Target, a DinB family protein from Bacillaceae: MGELLEHIAIICEADWRIANEATQEEMETFYANVSYKTIKSIENGLMTNFHSLKNNYMKLSDTELLSRTTSYWGVTYTRYEWLLEILAHVYHHRGQLHAMLVHCYNQDPKILMFE

Starting minibinder: LEEILRRLEKEARFLLKKLKKKMRKVARNGSPDLETIREIVDITFELLRVLIYIIMVYIAFYAISNGLDDDNVELAFSAAEDYYSASFYEFPPP

The site was a largely helical, hydrophobic surface of the target. The binder's second helix lay along it, covering target F50, L83, L87, V90 and L97, while binder R38 formed a salt bridge with target D62. All structures and effects on binding described here were computed, and none was tested experimentally. Substitutions are given by binder position, and each mutant was compared with the reference, the best design up to that point.

E to I at position 2 left the modelled interaction unchanged. The glutamate, in the first helix, had only grazed target M113, and the isoleucine found no lasting partner. The starting design remained the reference.

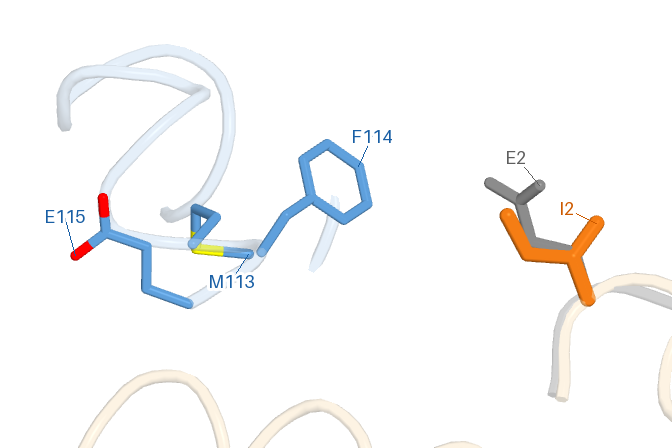
E to I at position 2 near target M113, F114 and E115, with the old side chain gray, the new one orange and target residues blue. Dashes in these pictures mark polar contacts in a single prediction; a bond that most other predictions lack is treated as absent in the text.

Y to F at position 58, with L to F at position 68, came out level in the prediction and was not kept. In the second helix, F58 lay against target L97, H98 and L101 as the tyrosine had, suggesting that the ring sufficed in this setting. Loop residue 68 lost a faint contact with target I39.

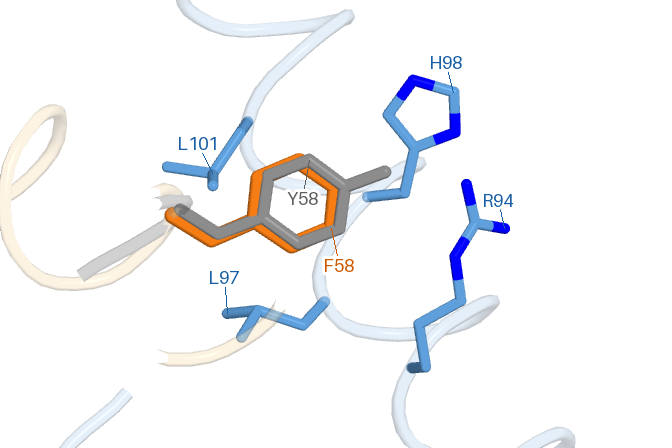
Y to F at position 58, beside target R94, L97, H98 and L101.

L to I at position 48 made no appreciable predicted difference and was dropped. The branched isomer, midway along the second helix, still met target F50 and L87 but no longer reached V90.

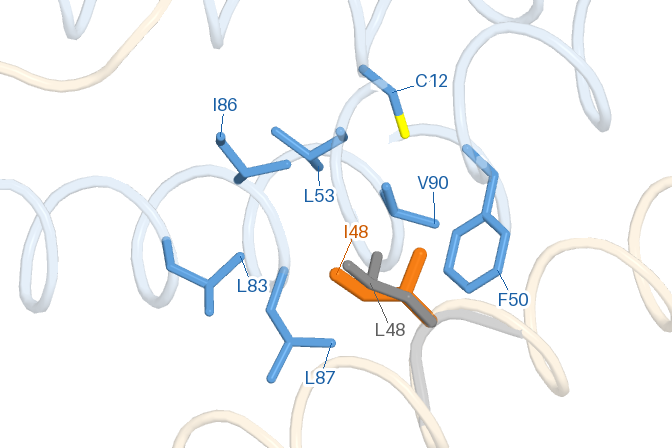
L to I at position 48, among target F50, L87 and V90.

With F to P at position 61, the modelled interface held steady and the reference stood. This residue, late in the second helix, exchanged target F114 for M113. Proline usually disturbs helices, so its tolerance suggested that little depended on the phenylalanine.

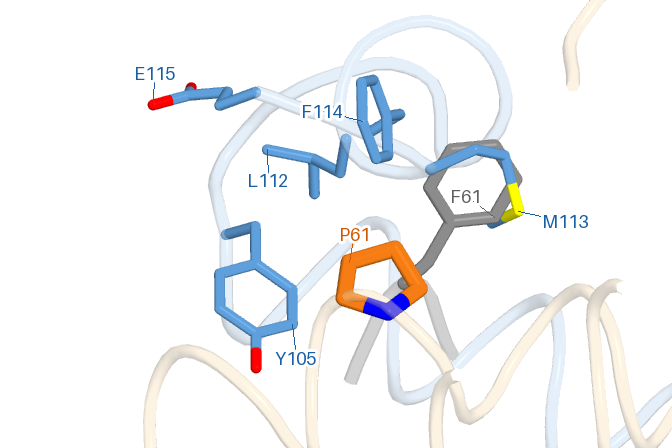
F to P at position 61, near target M113 and F114.

L to V at position 75 was neutral in the prediction and was set aside. Neither side chain at this loop position touched the target consistently.

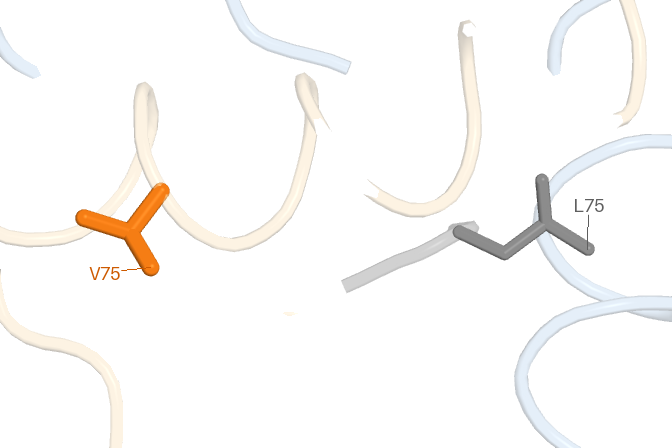
L to V at position 75, with the old binder laid onto the new pose and no target residue close enough to draw.

E to M at position 2, with M to N at position 56, also left the modelled interaction as it was and was not adopted. Binder M2 brushed target F114. In the second helix, M56 had rested on target E43, L46 and M47, whereas the shorter, polar asparagine only skimmed E43 and L46. New contacts from binder D70 and V73 to target T38, and a hydrogen bond from D70 to the target K40 backbone, may have compensated.

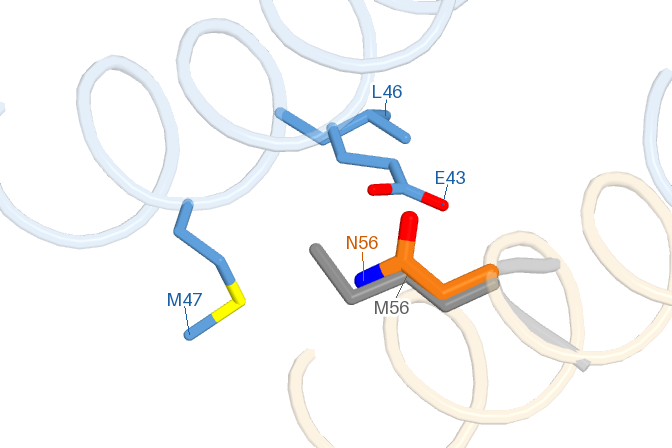
M to N at position 56, beside target E43, L46 and M47.

L to I at position 68 and L to S at position 75 together produced no predicted change, and neither was retained. Residue 68 still grazed target I39, and residue 75 still lacked a stable partner.

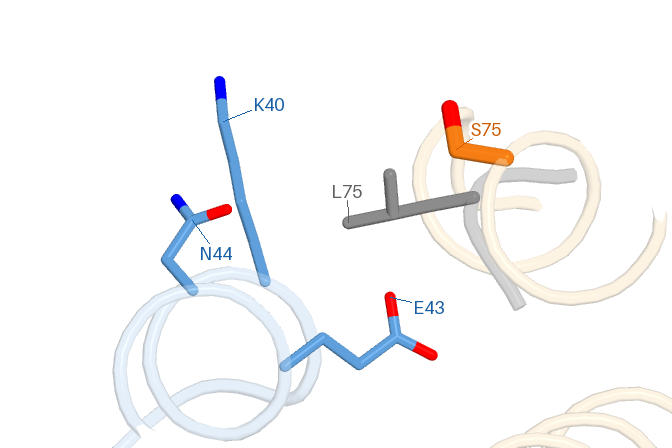
L to S at position 75, near target K40, E43 and N44.

I to T at position 37, with N to D at position 72, tied with the reference in the prediction and did not replace it. Early in the second helix, the smaller, more polar threonine kept target Y80 but gave up L66. Loop residue 72 had no regular contact in either form.

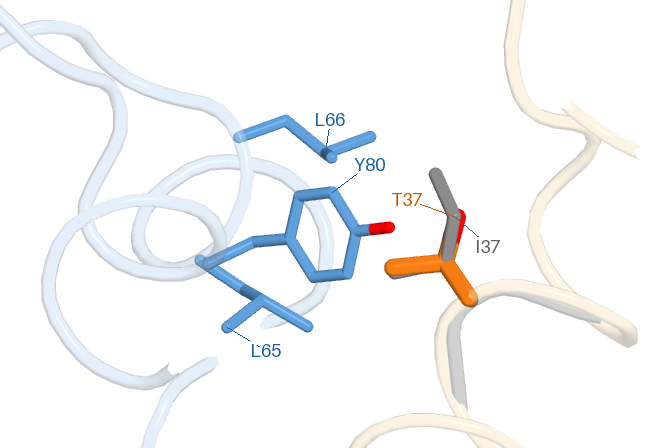
I to T at position 37, beside target L65, L66 and Y80.

F to M at position 61, with L to V at position 75, strengthened the modelled interaction, and this mutant became the reference. M61 lost the phenylalanine's contact with target F114 without gaining a steady one, and V75 lightly touched target M1 and G2. Nearby, binder V73 settled against target T38 and binder F77 against target E3, so the gain may have come from better seating of this loop. Valine alone had been neutral, but methionine was not tried alone, so it may have acted either by itself or jointly with valine.

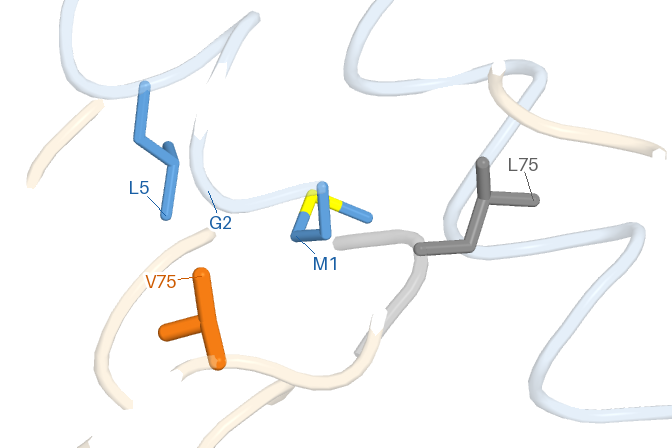
L to V at position 75 near target M1, G2 and L5, with the old binder laid onto the new pose.

The modelled interface deteriorated with M to W at position 56, which was rejected. Tryptophan kept target E43 and M47 but lost L46. Since a mutant carrying the smaller asparagine had been tolerated, the bulky, rigid ring was probably a poor fit here.

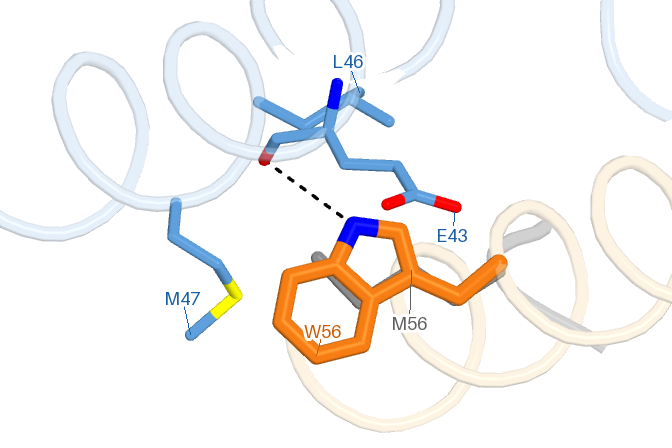
M to W at position 56, against target E43, L46 and M47.

E to A at position 9 came out ahead in the prediction and was carried into the reference. In the first helix, the glutamate had formed a salt bridge with target R94; alanine instead sat against target I111. Binder L5 now reached target P109 and I111, and binder R13 hydrogen-bonded to the target L112 backbone. A small nonpolar side chain apparently let the target's C-terminal loop nestle against this helix. That seemed to outweigh losing the salt bridge and the contacts of binder M23, Y62 and V73 with target L84, L101 and T38, respectively.

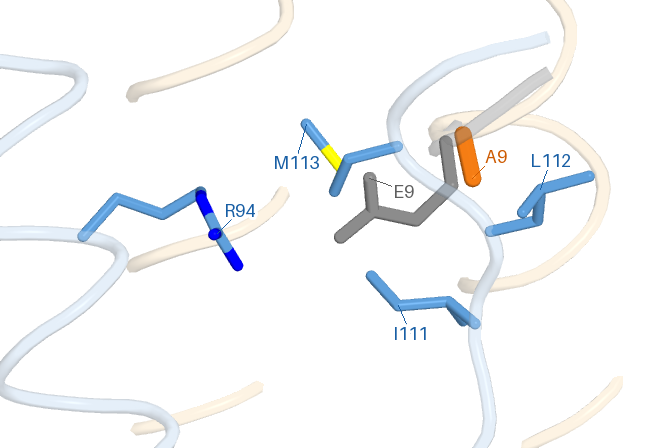
E to A at position 9, near target R94, I111, L112 and M113.

E to P at position 90 neither helped nor hurt in the prediction and was not kept. This loop residue lost a marginal contact with target H92, and binder E81 no longer rested on target Y105.

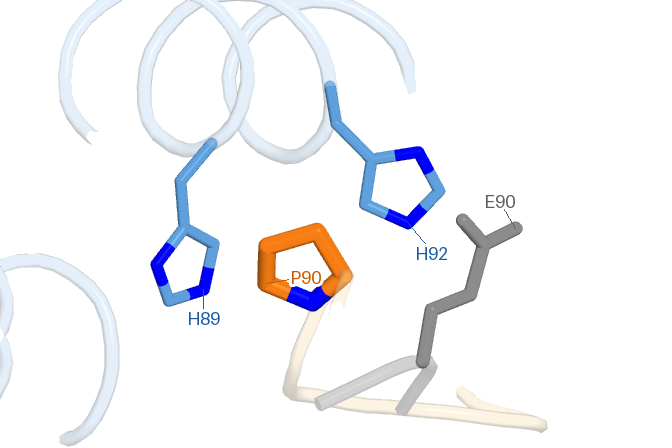
E to P at position 90, near target H89 and H92.

Y to Q at position 58 made the modelled interaction far weaker and was discarded. In the current reference, the tyrosine hydrogen-bonded to target R94 and H98 and lay against L97, H98, L101, P109 and I111. Glutamine kept only L97 and L101, while binder L5, A9 and R13 lost packing against the target's C-terminal loop. The ring probably helped hold that loop in place, which a flexible amide could not do.

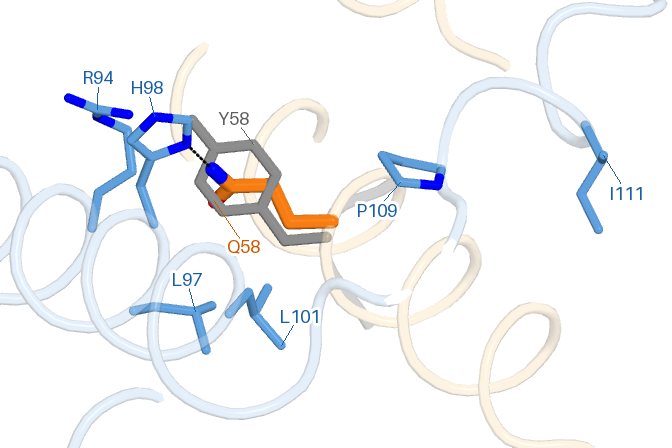
Y to Q at position 58, among target R94, L97, H98, L101, P109 and I111.

Y to N at position 58 fell behind in the prediction and was likewise discarded. Asparagine retained only target L101, the binder shifted, and contacts from its first helix to target P109, I111 and L112 were lost. This again suggested a need for the ring, although the contacts did not explain why the shorter amide cost less than glutamine.

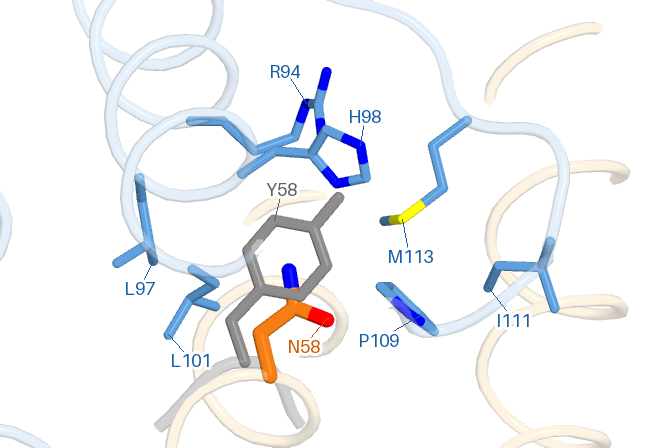
Y to N at position 58, among target R94, L97, H98, L101 and M113.

With L to F at position 16 and E to K at position 74, the modelled interface deteriorated, so the reference stayed. In the first helix, residue 16 left target F114 and only brushed Y91. Loop residue 74 traded packing on target K37 for a salt bridge with target E6, and binder D71 lost its backbone hydrogen bond to target I39. Binder R13 and Y53 also parted from target F114 and M47, respectively. Charge reversal may have displaced the binder loop, but neither substitution was tested alone.

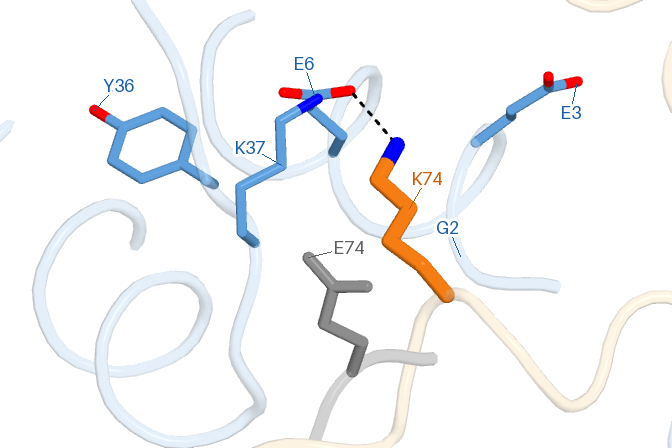
E to K at position 74 near target E6 and K37, with the old binder laid onto the new pose.

R to E at position 6 had no clear predicted effect and was not adopted. Both side chains, in the first helix, merely grazed target I111, so charge seemed unimportant there. Elsewhere, binder E90 gained a hydrogen bond to target H92.

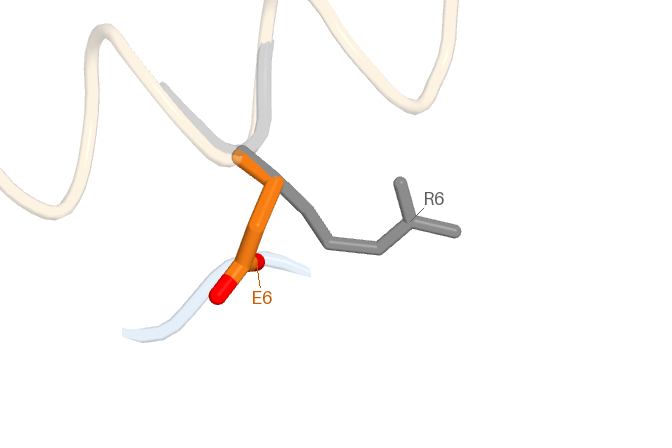
R to E at position 6, with no target residue close enough to draw.

L to D at position 16 drew level with the reference in the prediction and was not retained. Aspartate replaced packing against target F114 with a hydrogen bond to target Y91, perhaps an even trade. Binder R13 and P94 lost packing against target L112 and Y31, respectively, at no evident cost.

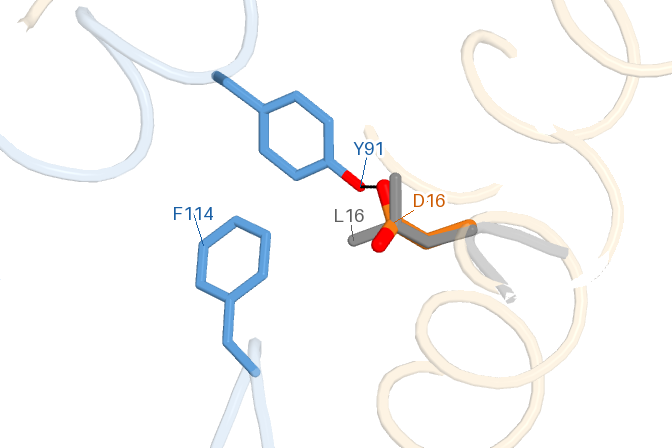
L to D at position 16, near target Y91 and F114.

E to F at position 81, with F to A at position 91, came out far behind in the prediction and was rejected. In the third helix, E81 had hydrogen-bonded to the target M1 backbone and to Y105. Phenylalanine cannot make such bonds, and lay against target E3, L4 and M100 instead. Loop residue 91 lost target H89, and binder R13 and L16 lost packing along target L112 to F114. Either substitution, or both, could have caused the decline.

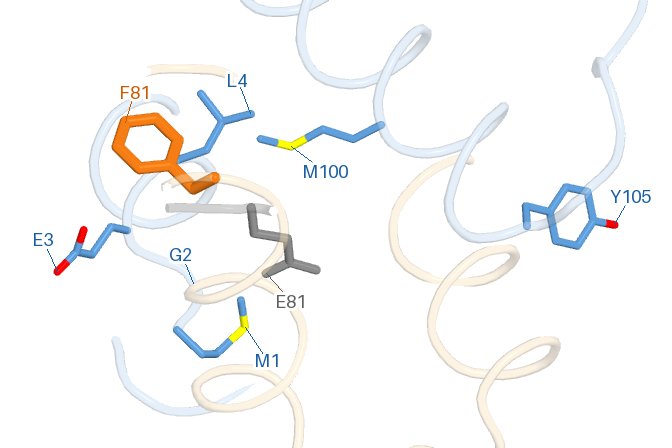
E to F at position 81, near target M1, E3, L4, M100 and Y105.

The best design overall carried E to A at position 9, F to M at position 61 and L to V at position 75. It came out far ahead of the start in the prediction, with a confidently modelled interface: LEEILRRLAKEARFLLKKLKKKMRKVARNGSPDLETIREIVDITFELLRVLIYIIMVYIAMYAISNGLDDDNVEVAFSAAEDYYSASFYEFPPP

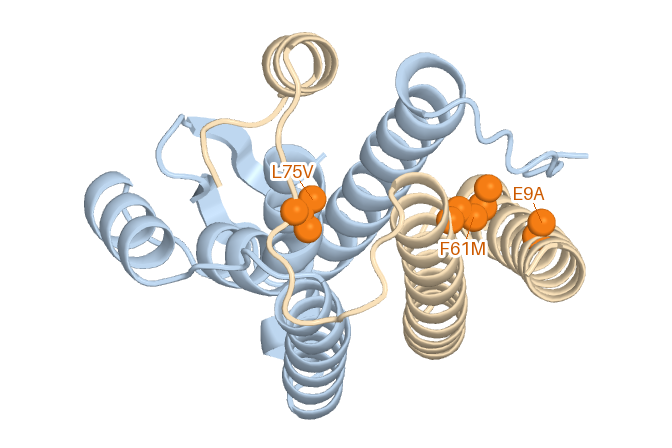
The final complex, with the target pale blue, the binder pale orange and side chains that differ from the start as orange spheres.

For this target, the predictions favored a hydrophobic helix face, with binder V41, F45, L47, L48 and L51 covering target F50, L83, L87, V90 and Y91, and R38 pairing with target D62. Of these binder residues only L48 was varied, and it tolerated isoleucine. The clearest preferences were an aromatic ring at binder position 58 and small, nonpolar alanine at position 9, both meeting the target's C-terminal loop around I111. M61 and V75 were favored as a pair, lying in the final model against target Q107 and P109, and target M1 and G2, respectively.

The predictions argued against amides at binder position 58 and tryptophan at position 56. On the weaker evidence of paired substitutions, they favored keeping hydrogen-bonding E81 with aromatic F91, and avoiding F16 combined with K74. New salt bridges were no guarantee of a stronger predicted interaction, and substitutions at binder positions 2, 6, 68, 72 and 90 offered no predicted gain.